Q: What surface of the target does this antibody cover?

A: A largely helical patch on a gammaproteobacterial DNA-binding protein, where hydrophobic side chains lie beside acidic ones and a short loop. Every structure and outcome here is a model's prediction, unconfirmed by experiment.

Q: Here is the target: MSKDKWNLDLCGIALFAEMCGVTYDEAAQWAEDGTVPSIQMGCFRMINLARFRDDMDRGKTIFRAGGYGDD

And the starting Fv, numbered sequentially along each chain: VH: QVQLQQPGTELVKPGASVKLSCKASGYTFTSHAIHWVKQRPGQGLEWIGHIFPLYDFINYNEKFKRMATLTVDKSSSTAYMQLSSLTSEDSAVYYCARRGDRGDNYFQYWGQGTSVTVSS VL: EIQMTQTTSSLSASLGDRVTISCRASQDISNYLNWYQQKPDGTVKLLIYYASNLHSGVPSRFSGSGSGTDYSLTISNLEQEDIATYFCQQGLNGIVTFGGGTKLEIK

Here is the predicted structure of the unmutated complex.
């Protein structure tokens, strides 16, 4: 498993916002309200990028609040 | 120092394609998206889209989706935009830009722009 | 998409004047409003981000203000080098839009 793949399985809010072209606040709100898959790790929250990519690869095109819970 | 380098001019015939380059330096290329912006002579700025190089994650303005294709070459830290089926309305200056480090949608870094002229 | 309007397309002013350039959004953009300077040679530079934050290296005679849908760029003590076109841009969401620009000329 390459270091790049390991780094891409969980993604901080700031990097996710950069990838999606949105503000940090919007990405953070998406994680908080379940619009995108995320994991609470202590006092900070990370995007579950592997699951996000898997769902998109399976054809998911619509993401709504409440679609995901904690992983 | 972050720099985005673009060639100055491109001359193209109607119906042809052109591939514009934006060579990035001074930062980790794969950690920031490259955005593209169009400006027709005497007109305002139009956002075309962005590409996030680490994943080739692309978002297009719907107006440009059928004629613009964004790619990157990670080994050369270069972003590309191919414009297809050009008409005189596509004559414009095309900029590449990158967001600032604070993670908001403001463009701190700009290329000098490439002037594309589509002549019959 | 969010429309950005700069109703004044050109302004003429004298050296030393205070100039205000207005920008209006079609909806509340929560201070995600940026200002750019485009010199006559086409060079584009960031001036102000998040409505009022002065970008590093920009002279303090530039300032930004406003909230909601109405924003302004103010240039105090106008200088010859301020001849340029000024654009606002909203960064609220993933669809970026710019104002039409305000060209500033010095008498």
């Amino acid at each position: 498993m390459s270091k790049d793949k390991w780094n891409l399985d969980l993604c901080g809010i700031a990097l996710f916002a950069e990838m999606c072209g949105v503000t940090y606040d919007e990405a953070a709100q998406w994680a908080e309200d379940g619009t995108v898959p995320s994991i609470q790790m202590g006092c900070f929250r990370m995007i579950n990028l592997a699951r996000f990519r898997d769902d998109m690869d399976r054809g998911k095109t619509i993401f709504r609040a409440g679609g995901y819970g904690d992983d | 120092q972050v720099q985005l380098q673009q060639p100055g001019t491109e001359l193209v015939k109607p119906g042809a394609s052109v591939k514009l380059s934006c060579k990035a330096s001074g930062y980790t290329f794969t950690s920031h998206a490259i955005h593209w912006v169009k400006q027709r002579p005497g007109q305002g700025l139009e956002w075309i889209g962005h590409i996030f190089p680490l994943y080739d994650f692309i978002n297009y303005n719907e107006k440009f989706k059928r004629m613009a294709t964004l790619t990157v070459d990670k080994s050369s830290s270069t972003a590309y935009m191919q414009l297809s089926s050009l008409t005189s309305e596509d004559s414009a200056v095309y900029y590449c830009a990158r967001r600032g480090d604070r993670g908001d949608n403001y463009f701190q870094y700009w290329g000098q722009g490439t002037s594309v002229t589509v002549s019959s | 998409e969010i429309q950005m309007t700069q109703t004044t397309s050109s302004l003429s002013a004298s050296l030393g004047d205070r100039v205000t350039i207005s920008c209006r959004a079609s909806q509340d953009i929560s201070n995600y409003l940026n200002w750019y300077q485009q010199k006559p040679d086409g060079t584009v530079k960031l001036l102000i981000y998040y409505a009022s934050n002065l970008h590093s290296g920009v002279p303090s005679r530039f300032s930004g203000s406003g909230s909601g849908t109405d924003y302004s760029l103010t240039i105090s003590n106008l200088e010859q080098e301020d001849i340029a076109t000024y654009f606002c841009q909203q960064g609220l969401n993933g669809i970026v839009t710019f104002g039409g620009g305000t060209k500033l000329e010095i008498k």

One mutant combines heavy-chain S31Y and D104G. S31 grazes target L15 and E18, and D104 grazes target T23 and Y24. How does it fare?

A: It ranks far below the starting design, with no reliable pose. Tyrosine may crowd the helix, or glycine may loosen CDR-H3.

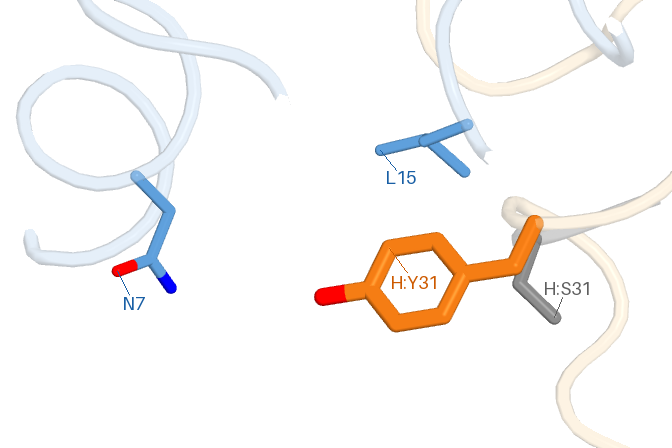
Heavy-chain S31Y overlaid on the starting pose near target N7 and L15, with the old side chain gray, the new orange and the target blue. The close-ups each come from a single predicted structure, whose polar contacts are dashed; a bond that most other predictions lack is treated as absent in the text.

Q: What about heavy-chain N59D and G103F? N59 lies at the edge of target C20, and G103 skims the target's V22 to Y24.

A: Binding is predicted to be much worse, and the placement is uncertain. Phenylalanine may not fit so close to that loop, though the added charge could also matter.

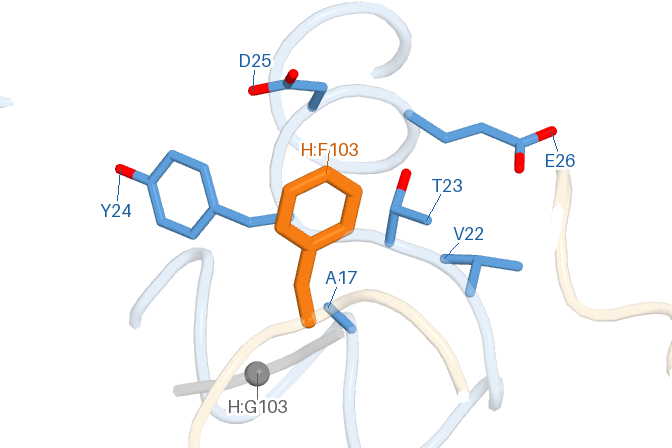
Heavy-chain G103F overlaid on the starting pose near target V22, T23 and Y24.

Q: Take heavy-chain R99F and R102P. R99 forms a salt bridge with target E18 and hydrogen-bonds to the target's V22 backbone, while R102 has no steady contact.

A: This mutant ranks higher and becomes the current lead. F99 rests on target G21, and P102 on A14 and E18. Heavy-chain G103 gains a backbone hydrogen bond with target Y24, as does light-chain N93 with target E26. Heavy-chain N105 trades its bond to G21 for packing on T23, and heavy-chain H32 leaves E18. A better-seated CDR-H3 may outweigh the lost salt bridge, though neither substitution is isolated.

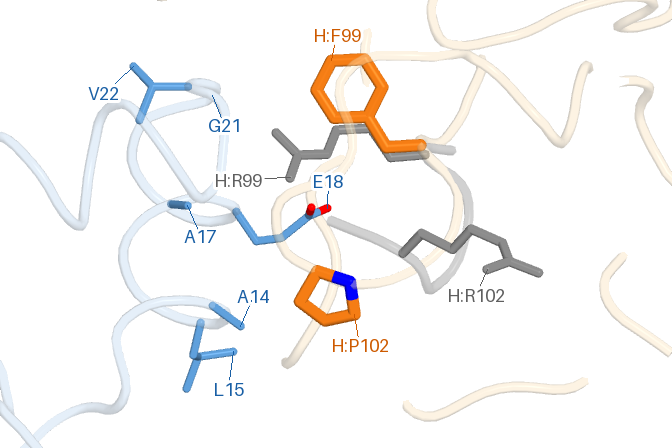
Heavy-chain R99F and R102P with target A14, E18 and G21.

Q: And heavy-chain D101L with light-chain Y32S? D101 only brushes target E18, while Y32 lies against target T23 and hydrogen-bonds to D25.

A: The pair is predicted to be very damaging, leaving no dependable pose. Serine may be too short to cover T23, or leucine may disturb CDR-H3.

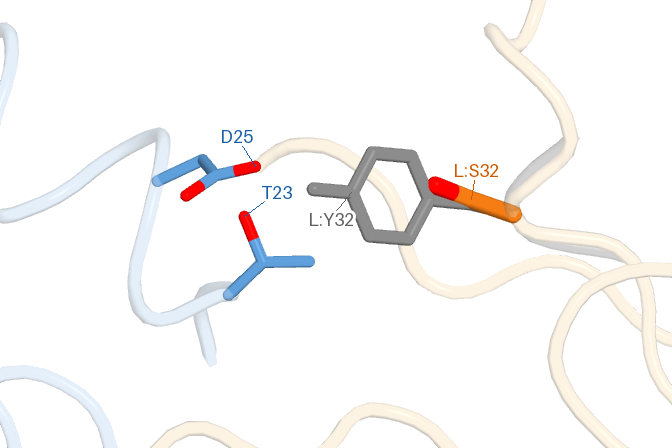
Light-chain Y32S overlaid on the lead's pose near target T23 and D25.

Q: How about heavy-chain N59Y and N105R? N59 is marginal to target C20, and N105 sits against target T23.

A: They score far below the current lead, and the model cannot place the antibody reliably. Both add bulk, which may crowd the interface.

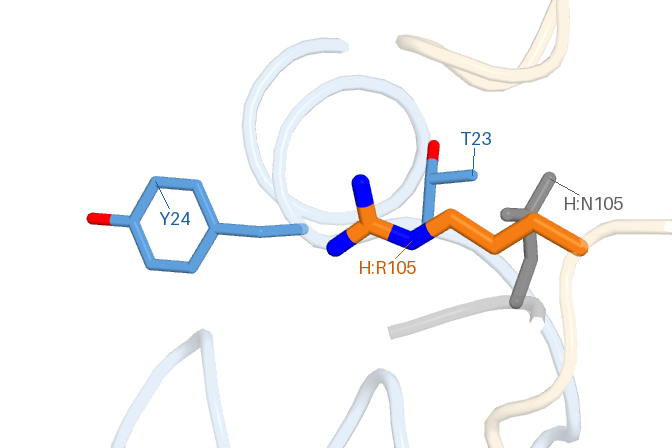
Heavy-chain N105R with target T23 and Y24.

Q: Consider heavy-chain S31N with light-chain Y32Q. S31 still grazes target L15 and E18, and Y32 contacts target T23 and D25.

A: The mutant is predicted to bind better and takes over as the current lead. N31 packs against L15, while Q32 stays on T23 and hydrogen-bonds to target E26. Heavy-chain F57 loses target C20, and heavy-chain P102 loses E18. Amides may offer useful reach without a ring's bulk, but the credit cannot be divided.

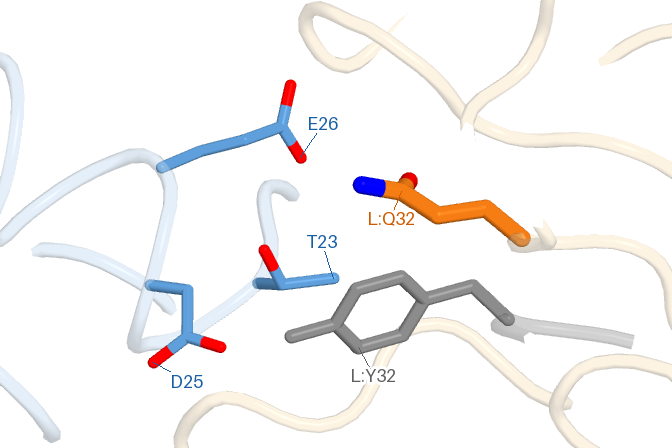
Light-chain Y32Q with target T23, D25 and E26.

Q: What of heavy-chain Y55W and G103D? Y55 leans on target L49 and R53, and G103 bonds backbone to backbone with target Y24.

A: By the model, this mutant is much less likely to bind, and its pose is unresolved. Aspartate would bring negative charge near target E18, and tryptophan may be oversized.

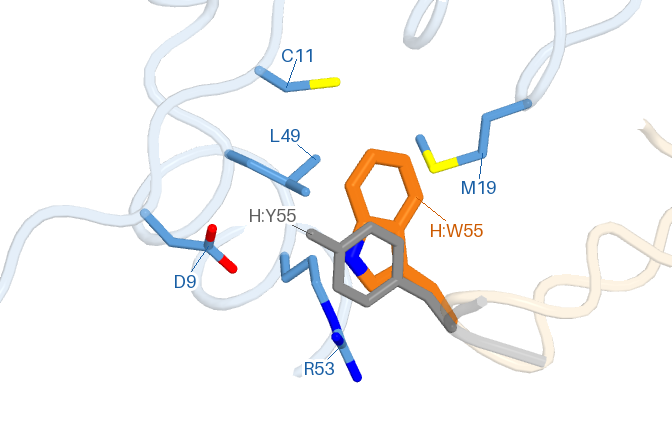
Heavy-chain Y55W overlaid on the lead's pose near target M19, L49 and R53.

Q: Heavy-chain L54 skims target L15, and heavy-chain P102 rests on target A14. What do L54V and P102Y do?

A: They rank far lower, without a trustworthy pose. Losing proline's constraint on the loop is a plausible cause, though valine may contribute.

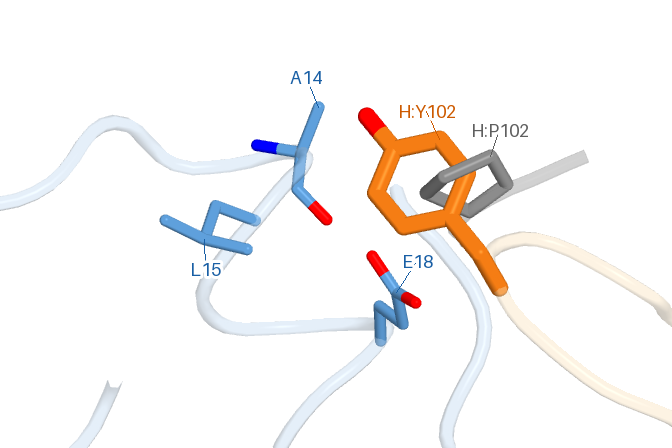
Heavy-chain P102Y with target A14, L15 and E18.

Q: And heavy-chain A33M with light-chain L92G? A33 makes a backbone hydrogen bond to target E18, and L92 brushes target E26.

A: Predicted binding is far worse, with no settled placement. Methionine may lack room where the backbone approaches so closely, or glycine may slacken CDR-L3.

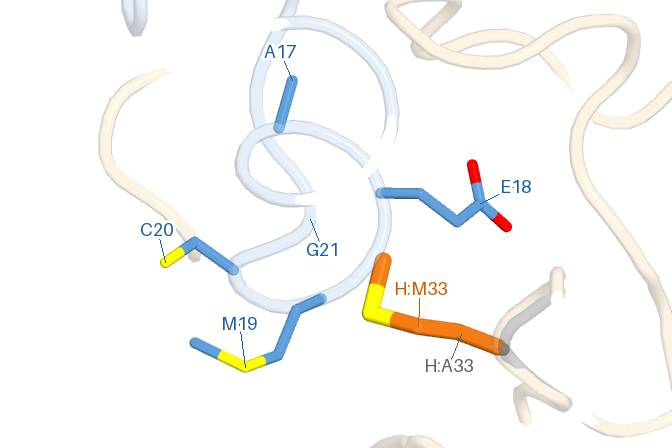
Heavy-chain A33M overlaid on the lead's pose near target E18 and M19.

Q: Heavy-chain N105 lies against target T23. What happens with N105G?

A: It is predicted to be advantageous, and this mutant becomes the current lead. G105 itself hardly reaches T23, but heavy-chain F99 and P102 now pack against target E18, and heavy-chain G103 adds a backbone hydrogen bond to it. Removing the side chain probably lets CDR-H3 settle around that glutamate.

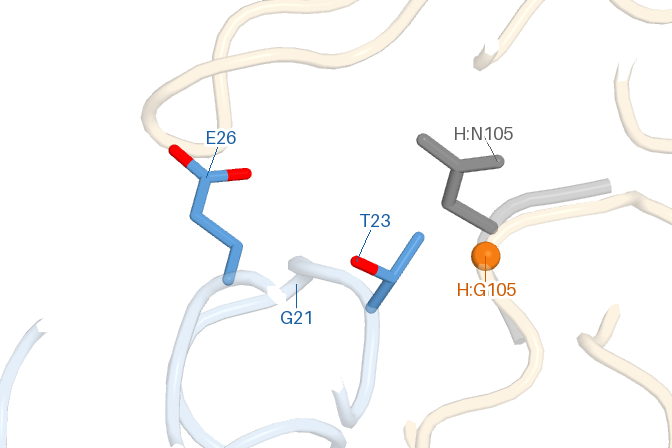
Heavy-chain N105G with target G21, T23 and E26.

Q: What about heavy-chain D101G and G103L? D101 grazes target E18, while G103 uses its backbone to bond with target E18 and Y24.

A: The mutant scores far below the current lead and has no reliable pose. Leucine may obstruct that close approach, or D101 may help shape the loop.

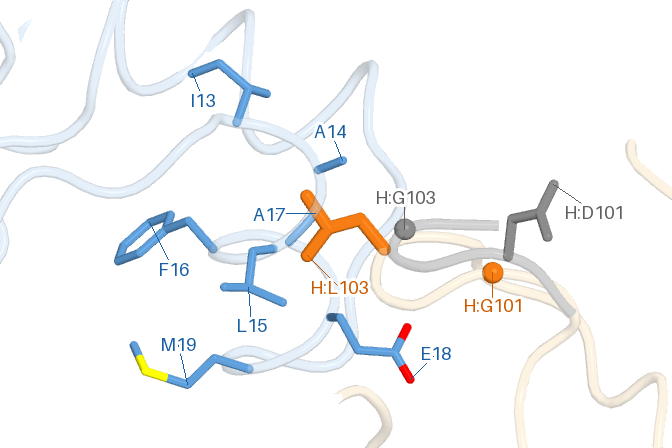
Heavy-chain G103L and D101G overlaid on the lead's pose near target A14, A17 and E18.

Q: Take heavy-chain F52W with light-chain L92Q. Heavy-chain F52 covers target L15, E18 and M19, and L92 brushes target E26.

A: These rank much lower, with the placement in doubt. The larger ring may overfill a snug site, although glutamine's role is unknown.

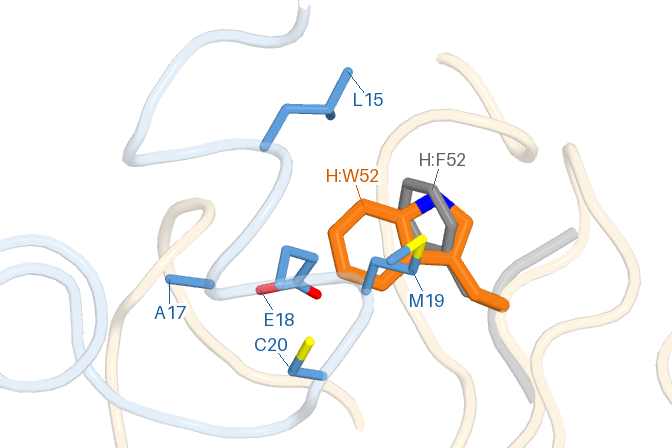
Heavy-chain F52W overlaid on the lead's pose near target L15, E18 and M19.

Q: Heavy-chain P102 sits on target A14 and E18. How does P102S compare?

A: It is predicted to bind far worse, and no dependable pose emerges. This substitution stands alone, so proline matters in the current lead, probably by both stiffening the loop and packing against the helix.

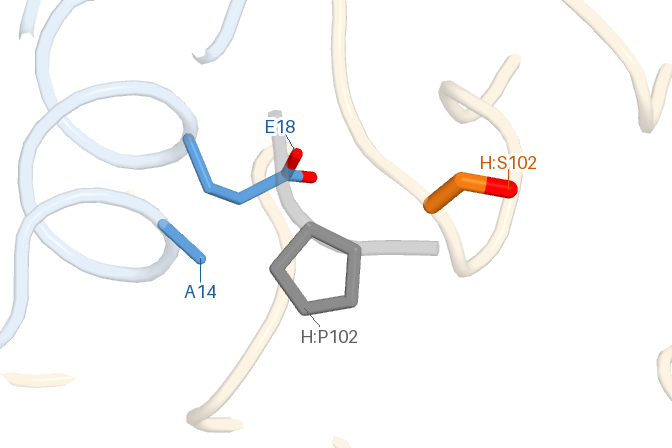
Heavy-chain P102S overlaid on the lead's pose near target A14 and E18.

Q: And light-chain L92M with N93R? L92 skims target E26, to which N93 makes a backbone hydrogen bond.

A: They are predicted to be tolerated, ranking about level, so the current lead stays. M92 remains peripheral and R93 keeps the bond, which presumably depends little on the side chain.

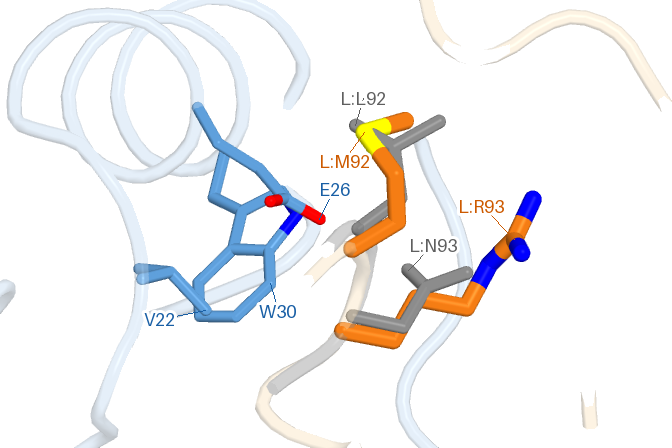
Light-chain N93R and L92M with target V22, E26 and W30.

Q: Light-chain Y50 just reaches target T23. What does Y50H do?

A: The ranking is essentially unchanged, and it is not carried forward. Histidine's contact is equally faint, suggesting that this position contributes little.

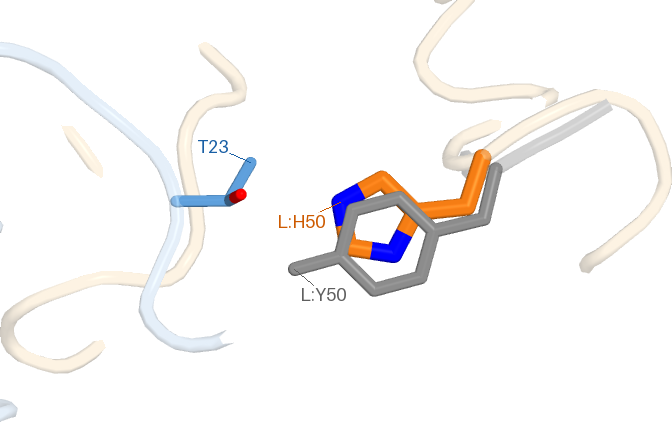
Light-chain Y50H with target T23.

Q: How about heavy-chain N59I and G103M? N59 grazes target C20, and G103 has its backbone bonds to target E18 and Y24.

A: The mutant ranks far lower. I59 packs on C20, and M103 on target A17 and E18, keeping the Y24 bond but not the one to E18. Despite some added packing elsewhere, heavy-chain P102 loses target A14 and E18, and light-chain Q32 loses a hydrogen bond to target T23. Methionine seems to displace the proline, so new contacts may cost more valuable ones.

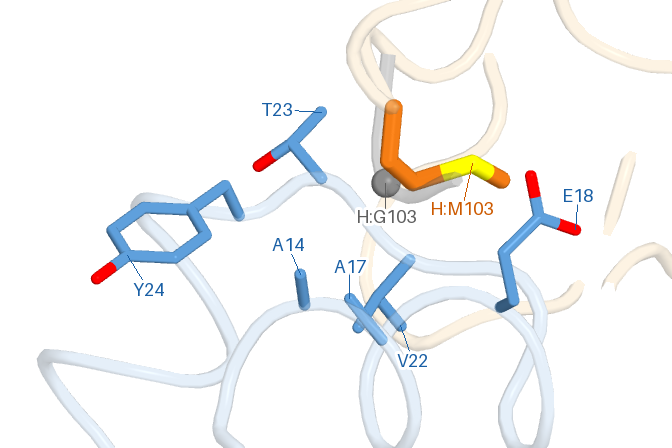
Heavy-chain G103M with target A14, A17, E18 and Y24.

Q: Consider heavy-chain G105D and light-chain G94L. G105 brushes target T23, and G94 skims the target's C20 to V22.

A: By the model, binding is far less likely, and the pose is uncertain. Either glycine may occupy a gap too narrow for its replacement.

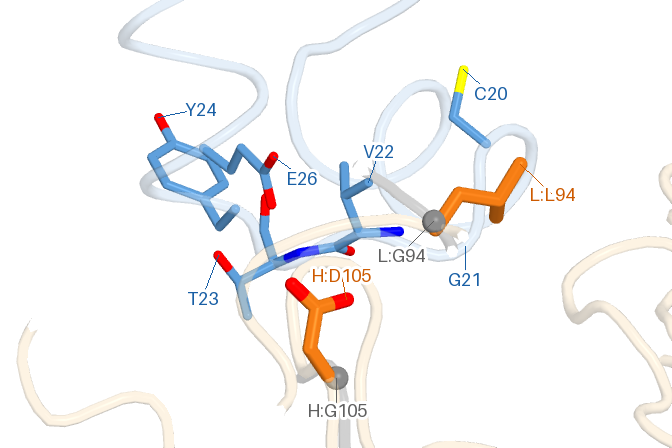
Light-chain G94L and heavy-chain G105D overlaid on the lead's pose near target C20 to Y24.

Q: Heavy-chain Y55 now rests on target M19 and L49. What about Y55R?

A: It is predicted to be highly damaging. The pose shifts, and arginine lies close to the positive target R53. Repulsion and lost aromatic packing are the likely reasons.

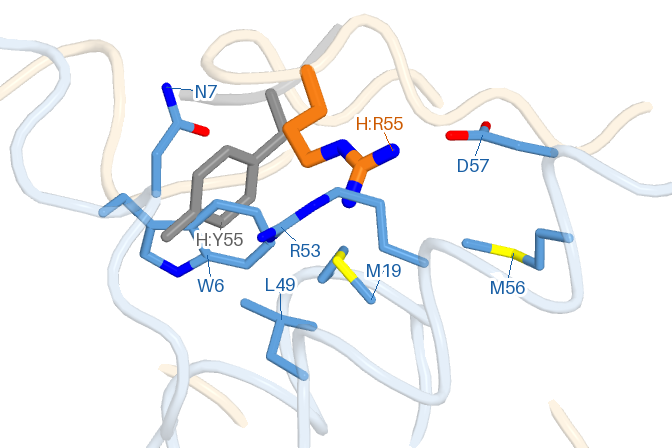
Heavy-chain Y55R with target M19, L49 and R53.

Q: Which design ranks highest overall?

A: The one carrying heavy-chain S31N, R99F, R102P and N105G with light-chain Y32Q. It scores far above the start, with a confidently predicted interface: VH: QVQLQQPGTELVKPGASVKLSCKASGYTFTNHAIHWVKQRPGQGLEWIGHIFPLYDFINYNEKFKRMATLTVDKSSSTAYMQLSSLTSEDSAVYYCARFGDPGDGYFQYWGQGTSVTVSS VL: EIQMTQTTSSLSASLGDRVTISCRASQDISNQLNWYQQKPDGTVKLLIYYASNLHSGVPSRFSGSGSGTDYSLTISNLEQEDIATYFCQQGLNGIVTFGGGTKLEIK

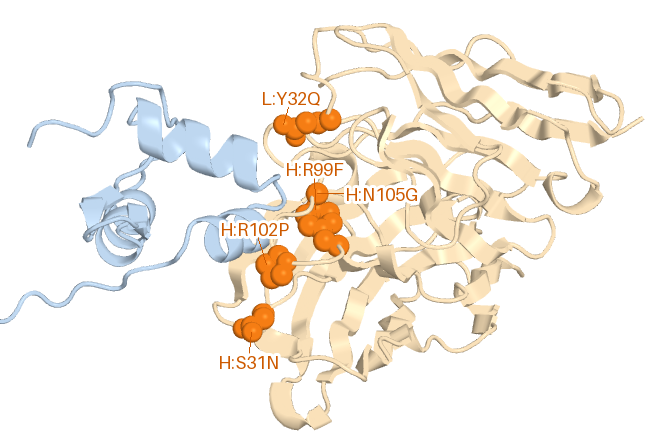
The final complex, with the target pale blue, the binder pale orange and the changed side chains as orange spheres.

Q: What does this target want from a binder?

A: The predictions favor aromatic side chains at heavy-chain F52, Y55 and F57, covering target L15, M19, L49 and M56, with heavy-chain H50 bonding to the M19 backbone. Target E18 is best met by packing from heavy-chain F99 and P102 and by backbone bonds from heavy-chain A33 and G103, without needing a salt bridge. Glycine suits heavy-chain 103, beside target Y24, and heavy-chain 105. Light-chain Q32 supplies an amide for target T23, and light-chain 93 a backbone bond to E26.

The predictions disfavor replacing heavy-chain P102 or putting positive charge near target R53. Enlarging the close-fitting glycines, heavy-chain A33 or the CDR-H2 rings also looks unfavorable, though that evidence comes only from paired substitutions.